The target is a DUF4440 domain-containing protein from Trichococcus ilyis: MILQVYRKYHEYMVEKNTLALSVLLDDAFELVHMTGYAQTKNEWLDQIDAEAMRYYSSAEKDVTVSGRNDTATITGRNLVDARINGYRNTWRLQLEMEFLKRNGIWTIIYATASAY

The starting binder is an antibody Fv: VH: EVQLQQSGPELVQPGASVKISCKTSGYDFTKLDIHWVKQSHGKSLEWIGGIDPESGKASYKQSFKDKATLTVDKSSSTAYMELNSLTSEDSAVYYCATNNFDYWGQGTLVTVSA VL: DILLTQSPAILSVSPGERVSFSCRASQSVLLILHWFQQRINGSPRLLIEYASVLQSGIPSRFSGSGSGTDFTLTINSVESEDIADYYCQQLFDFPPTFGSGTKLEIK

In silico complex, binder last:
Amino acid sequence: MILQVYRKYHEYMVEKNTLALSVLLDDAFELVHMTGYAQTKNEWLDQIDAEAMRYYSSAEKDVTVSGRNDTATITGRNLVDARINGYRNTWRLQLEMEFLKRNGIWTIIYATASAY
Amino acid sequence: EVQLQQSGPELVQPGASVKISCKTSGYDFTKLDIHWVKQSHGKSLEWIGGIDPESGKASYKQSFKDKATLTVDKSSSTAYMELNSLTSEDSAVYYCATNNFDYWGQGTLVTVSA
Amino acid sequence: DILLTQSPAILSVSPGERVSFSCRASQSVLLILHWFQQRINGSPRLLIEYASVLQSGIPSRFSGSGSGTDFTLTINSVESEDIADYYCQQLFDFPPTFGSGTKLEIK
């Protein structure tokens, strides 16, 4: 279940489908970038819309799922082809995502990015 | 197989301009950025700039902003770098490379005669 | 710009010796530090990406380690074909930058 949400996160991010992506994300969602900067949900979605962060593909390499009842964590490793700050590169991206289930629906409440 | 073939050596006078070509093959030209790198004699490698071949939009290291101009020709899958107002400090080998720096051209020697 | 300082400038070793190359960054680049080999009259060749990931076709005697600001390239048993200049590169922050280089010589 949450593995599908993780995969849709990457799919919508690549498609620039920020409306669908917004449904996966809690209203208080934050993405902590590799630099340590905590970016709010709306900031991140706006940067995708503006192509300040443009994602071309994301290839899944390793995913670990853990959790109980209504909380879960995914640690996922992907190769992400993205243009950031004016140049395009293949990034070895590790995401640690935290999930919360409410009313039968899983949402992403927090994500931390690092390199692997 | 991805290949980047650069134009041949240039011997030029101070104040002149030179245009170096980087012809690509073995992949979809629009899917990888092209970077340009300078290597002066006995010195390290220095990033000049990069260009998105799909949009034609370029980014430059600040020190090269007024020195180099990057362009592409999609129809020939070729990237170009023009260096203007050449001085002896511009004498170097210039490389093109793909956006992950995993494929490089053979280098183009530019010699600015005194 | 992130400065990468390589030391020493020249390494002179005998065939079969283990050799290590140092690269230090002026600020953390996490794991986004790559190593290149450049033989005389040749183009740079990517050896290692992300500090430790060996590129396809590169001999297993090459390895890399480190994170943050301190990185090491190691050749376990140097061969004559390893005579080259070695460069580190960071792609963590714009603009991309390269290290000062280390020349490997065989005695």
């Amino acid at each position: 279940m949450i593995l599908q949400v993780y995969r849709k996160y990457h799919e919508y991010m690549v498609e620039k489908n920020t409306l669908a992506l917004s449904v996966l994300l809690d209203d208080a969602f934050e993405l902590v970038h590799m630099t340590g900067y905590a970016q709010t949900k709306n900031e991140w979605l706006d940067q995708i819309d503006a192509e300040a962060m443009r994602y071309y593909s994301s290839a899944e390499k390793d995913v670990t799922v853990s959790g109980r009842n209504d909380t879960a964590t995914i640690t996922g490793r992907n190769l992400v082809d993205a243009r950031i700050n004016g140049y395009r590169n293949t990034w070895r991206l590790q995401l640690e995502m935290e999930f919360l289930k409410r009313n039968g629906i899983w949402t992403i409440i927090y994500a931390t990015a690092s390199a692997y | 197989e991805v290949q980047l073939q650069q134009s041949g050596p240039e011997l030029v006078q101070p104040g002149a301009s030179v245009k170096i070509s980087c012809k690509t093959s073995g992949y979809d030209f629009t899917k990888l950025d092209i970077h340009w790198v300078k290597q002066s004699h006995g010195k390290s490698l220095e990033w000049i700039g990069g260009i998105d071949p799909e949009s034609g939009k370029a980014s430059y290291k600040q020190s090269f902003k007024d020195k180099a101009t990057l362009t592409v020709d999609k129809s020939s899958s070729t990237a170009y770098m023009e260096l203007n107002s050449l001085t002896s400090e511009d004498s170097a080998v210039y490389y093109c490379a793909t956006n992950n720096f995993d494929y490089w051209g053979q280098g183009t020697l530019v010699t600015v005669s005194a | 710009d992130i400065l990468l300082t390589q030391s020493p400038a020249i390494l002179s070793v005998s065939p079969g010796e283990r050799v290590s190359f140092s690269c230090r960054a002026s600020q953390s680049v996490l794991l986004i530090l790559h190593w290149f080999q450049q033989r005389i009259n040749g183009s740079p060749r990517l050896l290692i990406e992300y500090a430790s990931v060996l590129q396809s076709g590169i001999p297993s005697r090459f390895s890399g380690s480190g994170s943050g600001t301190d990185f090491t390239l190691t050749i376990n048993s140097v061969e004559s074909e390893d005579i080259a200049d070695y460069y580190c590169q960071q792609l963590f922050d714009f603009p991309p930058t390269f290290g000062s280089g280390t020349k490997l010589e065989i005695k």

The site spans target strand residues R83, Y87 to R92 and A115, and loop residues M34, T35, G86 and Y116. Binder residues are prefixed H: (heavy) or L: (light), while target residues are unprefixed. Numbering is sequential along each chain, not an antibody scheme.

Every structure and binding outcome here is a computer prediction, not a measurement. Each mutant is compared with the parent sequence, the best design so far.

## H:52 and H:99

H:D52 forms a salt bridge with R83, and H:N99 hydrogen-bonds to R88's backbone. Predicted binding after H:D52→Q and H:N99→E?

Sharply down. No reliable pose emerges. Losing the charge that pairs with R83 may contribute, though neither substitution is tested alone.

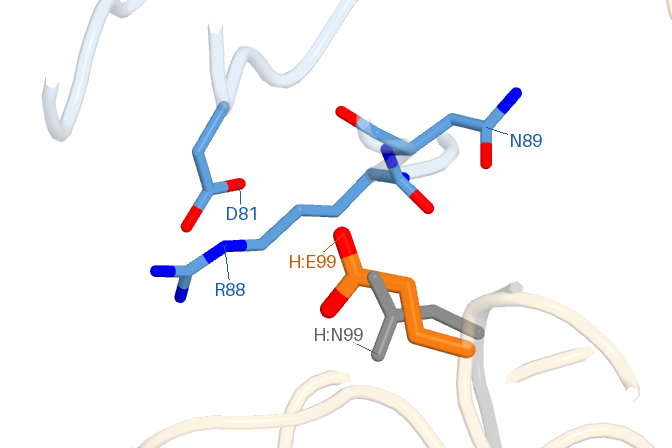
H:N99→E overlaid on the parent's pose near D81, R88 and N89, with the old side chain gray, the new orange and the target blue. Each close-up shows one of several predicted models, with close polar atoms joined by dashes; the text follows the consensus of the predictions, so the two can differ.

## H:59 and L:31

H:S59 grazes G86, and L:L31 rests against A115 and Y116. With H:S59→R and L:L31→D, would predicted binding suffer?

Yes, severely. The model cannot place this mutant with confidence. Aspartate probably suits that hydrophobic contact poorly, and arginine adds charge to an already arginine-rich site.

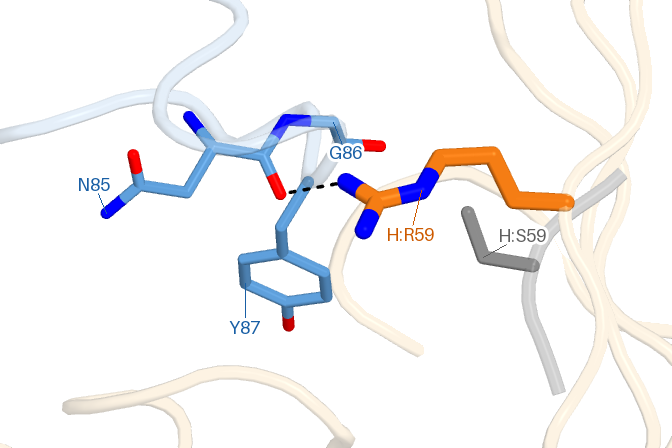
H:S59→R beside N85, G86 and Y87.

## H:99 and L:50

H:N99 contacts R88, while L:Y50 hydrogen-bonds to the T90 and R92 backbone and lies against W91, R92 and A115. Does the H:N99→E, L:Y50→F mutant hold on as well in the model?

No, far less well, with no dependable pose. Phenylalanine lacks tyrosine's hydrogen-bonding hydroxyl, but the glutamate, shared with the first mutant, could equally be responsible.

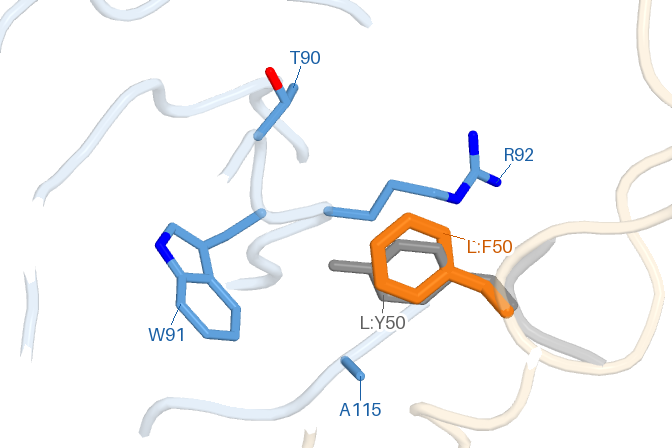
L:Y50→F overlaid on the parent's pose near T90, W91, R92 and A115.

## H:99 and L:50 again

Both residues bond to the backbone of the R88–R92 strand. What happens to predicted binding with H:N99→G and L:Y50→D?

It falls steeply, and the pose becomes uncertain. Removing both an amide and an aromatic ring plausibly strips away too much contact.

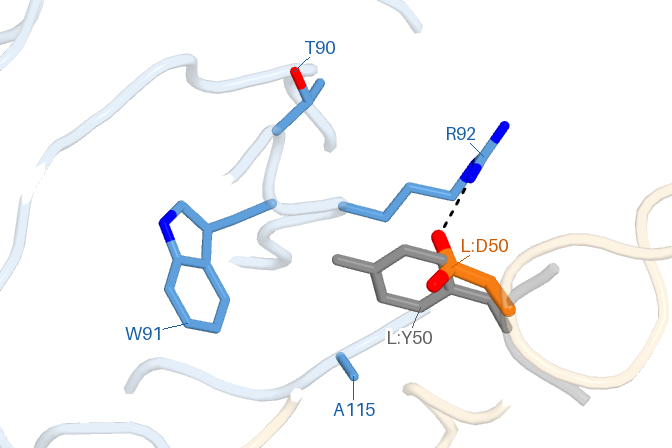
L:Y50→D beside T90, W91, R92 and A115.

## L:53 and L:93

L:V53 only brushes R92, and L:D93 makes no lasting contact. Do L:V53→Y and L:D93→M cost any predicted binding?

No, they gain binding, and this mutant becomes the parent sequence. L:Y53 lies against R92 and Y116 and hydrogen-bonds to Y116's backbone, while L:E49 gains a salt bridge with R92. L:M93 merely grazes Y87, so tyrosine's longer reach is the likelier, though unproven, explanation.

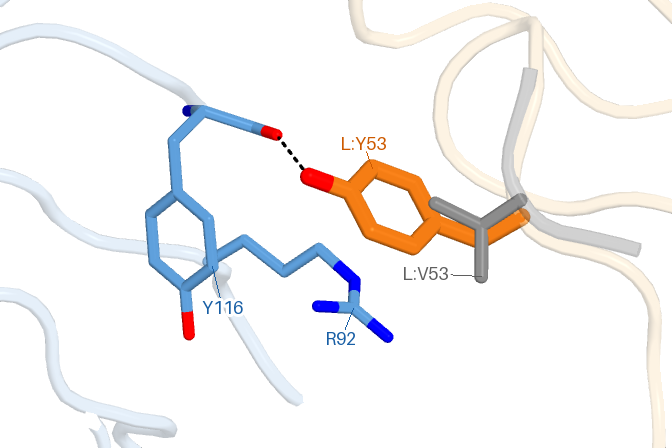
L:V53→Y beside R92 and Y116.

## H:99 and L:31

H:N99 now just skims R88 and N89, and L:L31 still sits against A115 and Y116. Are H:N99→T and L:L31→W harmful or helpful to the modelled complex?

Very harmful. No credible pose is found. Tryptophan may be too bulky for leucine's place, though this pair cannot establish that.

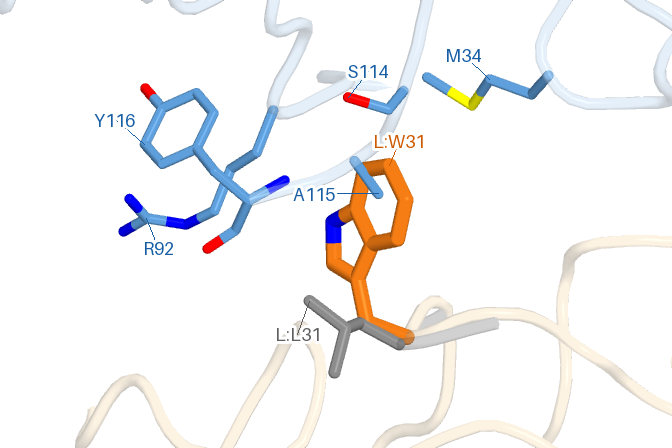
L:L31→W overlaid on the parent's pose near M34, A115 and Y116.

## H:31 and L:94

H:K31 bonds to R88 through its own backbone, and L:F94 contacts G86 and Y87. Predicted binding after H:K31→E and L:F94→I?

Roughly flat, so the parent sequence stays. The backbone bond survives charge reversal, presumably because it needs no particular side chain. L:I94 still meets Y87, although L:L91 loses its contacts there.

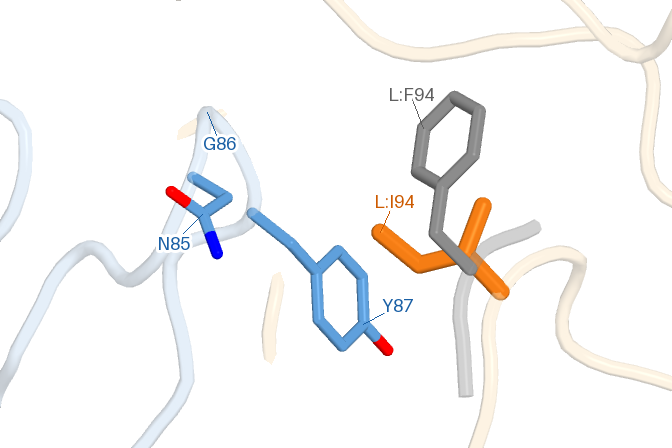
L:F94→I beside N85, G86 and Y87.

## H:99 and L:91

H:N99 skims R88 and N89, while L:L91 leans on Y87 and bonds to it through its backbone. With H:N99→T and L:L91→G, would predicted binding suffer?

No, it would improve, and both substitutions are kept. H:T99 settles against R88, while L:G91 only brushes Y87, N89 and W91. Glycine may relieve crowding, but credit cannot be divided. Threonine's acceptance here points to L:W31 as the earlier problem.

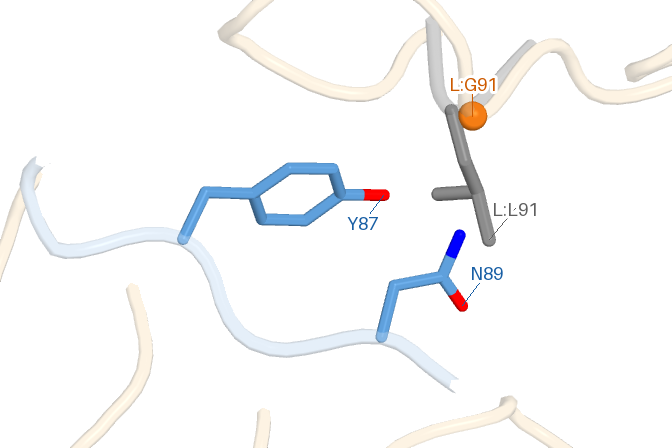
L:L91→G beside Y87 and N89.

## L:30 and L:89

L:L30 rests on M34, and L:Q89 grazes Y87. Does the L:L30→V, L:Q89→M mutant hold on as well in the model?

No, less well. Valine seems too short to reach M34 properly, and methionine finds no stable partner. H:S59 gains a bond to G86's backbone, but L:I32 slips off A115 and L:F94 off Y87.

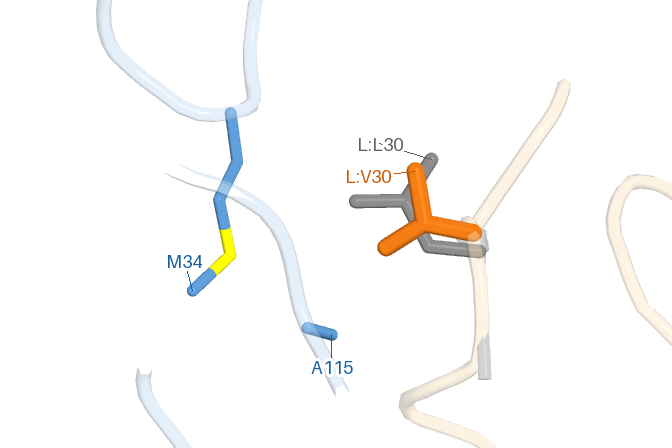
L:L30→V beside M34 and A115.

## H:100 and L:53

H:N100 hydrogen-bonds to T90's side chain and backbone, and L:Y53 engages R92 and Y116. What happens to predicted binding with H:N100→F and L:Y53→I?

It drops heavily, leaving no trustworthy pose. Neither new side chain can hydrogen-bond, and a large ring probably fits poorly against polar T90.

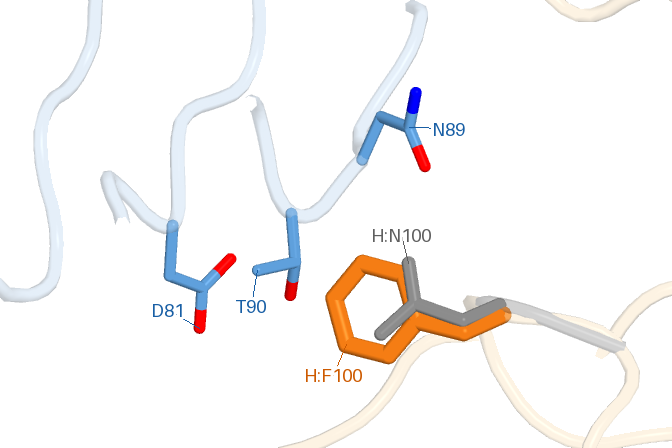
H:N100→F overlaid on the parent's pose near D81, N89 and T90.

## L:53 and L:96

L:Y53 contacts R92 and Y116, and L:P96 sits against Y87. Do L:Y53→V and L:P96→R cost any predicted binding?

Yes, a great deal, and the pose is unresolved. The starting design docks with L:V53, so suspicion falls on placing a long, charged arginine against Y87.

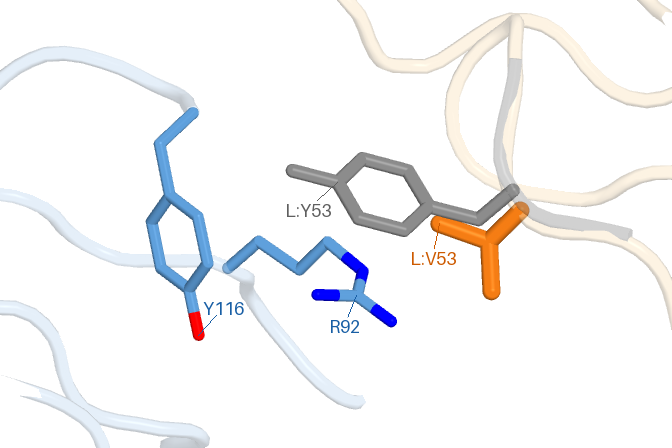
L:Y53→V overlaid on the parent's pose near R92 and Y116.

## H:52 and L:30

H:D52 pairs with R83, and L:L30 contacts M34. Are H:D52→E and L:L30→K harmful or helpful to the modelled complex?

Very harmful. H:E52 keeps the salt bridge and bonds to Y56, but approaches the target's like-charged E51. L:K30 hardly reaches M34. Repulsion and lost hydrophobic contact may outweigh new contacts from H:S59 to G86 and L:Q89 to Y87.

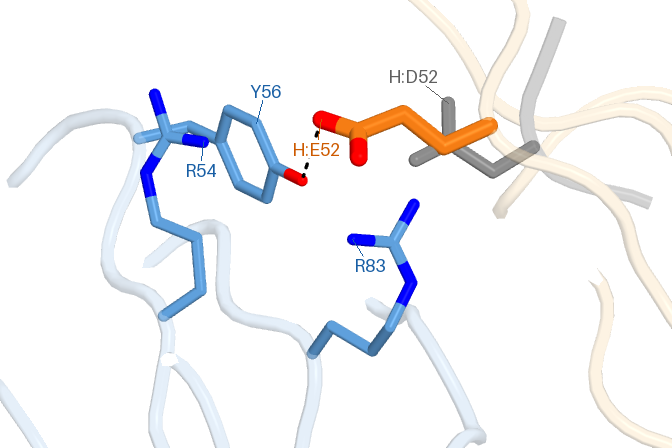
H:D52→E beside R54, Y56 and R83.

## L:32 and L:96

L:I32 lies against W91 and A115, and L:P96 against Y87. Predicted binding after L:I32→V and L:P96→L?

Up, and this mutant becomes the parent sequence. L:L96 keeps the Y87 contact, and L:G91 gains a backbone bond to Y87. However, L:V32 only grazes N89, and L:F92 loosens from M34 and T35. A better fit around Y87 is possible, but the contacts do not clearly explain the gain.

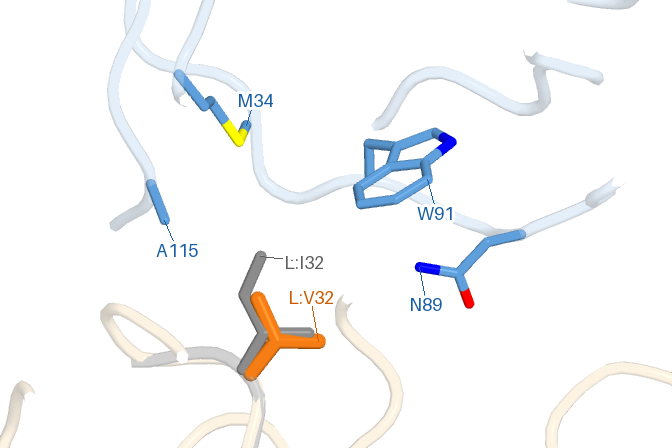
L:I32→V beside M34, N89, W91 and A115.

## L:53 and L:92

L:Y53 engages R92 and Y116, while L:F92 only brushes M34, T35, Y87 and W91. With L:Y53→V and L:F92→L, would predicted binding suffer?

No, it would hold about steady, and the parent sequence stays. Leucine remains peripheral, valine just grazes R92, and L:E49's salt bridge disappears. The tyrosine thus seems dispensable here, which further implicates L:R96 in the earlier drop.

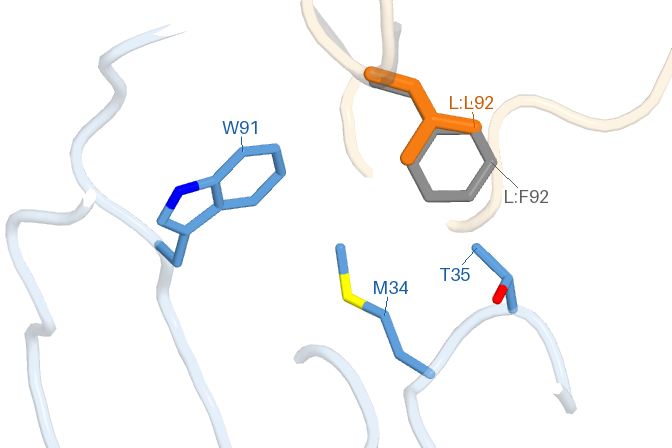
L:F92→L beside M34, T35 and W91.

## H:31 and H:32

H:K31's backbone bonds to R88, which H:L32 lightly touches. Does the H:K31→D, H:L32→K mutant hold on as well in the model?

Yes, about as well, though it is not adopted. Both contacts persist, suggesting these side chains matter little. H:T99 loses its R88 contact and H:N100 its bond to T90's backbone, without evident cost.

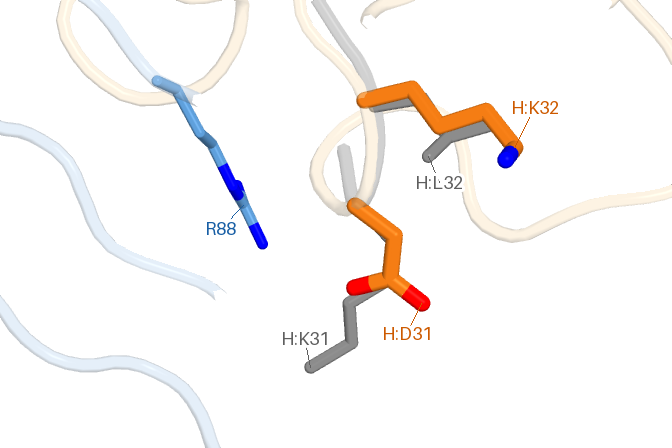
H:K31→D and H:L32→K beside R88.

## What the target wants

The best design carries H:N99→T, L:I32→V, L:V53→Y, L:L91→G, L:D93→M and L:P96→L. It is predicted to bind far better than the start, with a confidently modelled interface.

Its sequence is: VH: EVQLQQSGPELVQPGASVKISCKTSGYDFTKLDIHWVKQSHGKSLEWIGGIDPESGKASYKQSFKDKATLTVDKSSSTAYMELNSLTSEDSAVYYCATTNFDYWGQGTLVTVSA VL: DILLTQSPAILSVSPGERVSFSCRASQSVLLVLHWFQQRINGSPRLLIEYASYLQSGIPSRFSGSGSGTDFTLTINSVESEDIADYYCQQGFMFPLTFGSGTKLEIK

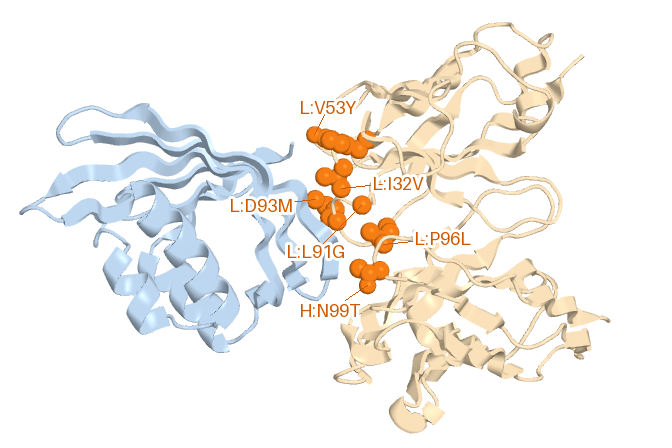
The final complex, with the target pale blue, the binder pale orange and altered side chains as orange spheres.

Substitutions come in pairs, so individual preferences are inferred. The predictions favor aspartates at H:33 and H:52 facing R83, and hydrogen bonds along the target strand from H:N100 to T90 and from L:Y50 to T90 and R92, with threonine at H:99 against R88.

They also favor leucines at L:30 against M34 and L:31 against A115 and Y116. Around Y87, they favor hydrophobic side chains at L:94 and L:96, with glycine at L:91. L:Y53 adds contacts but appears replaceable, and H:31 tolerates either charge.

The predictions argue against charges at L:30, L:31 or L:96, bulky rings at L:31 or H:100, glutamate at H:99, and replacing H:D52 or L:Y50.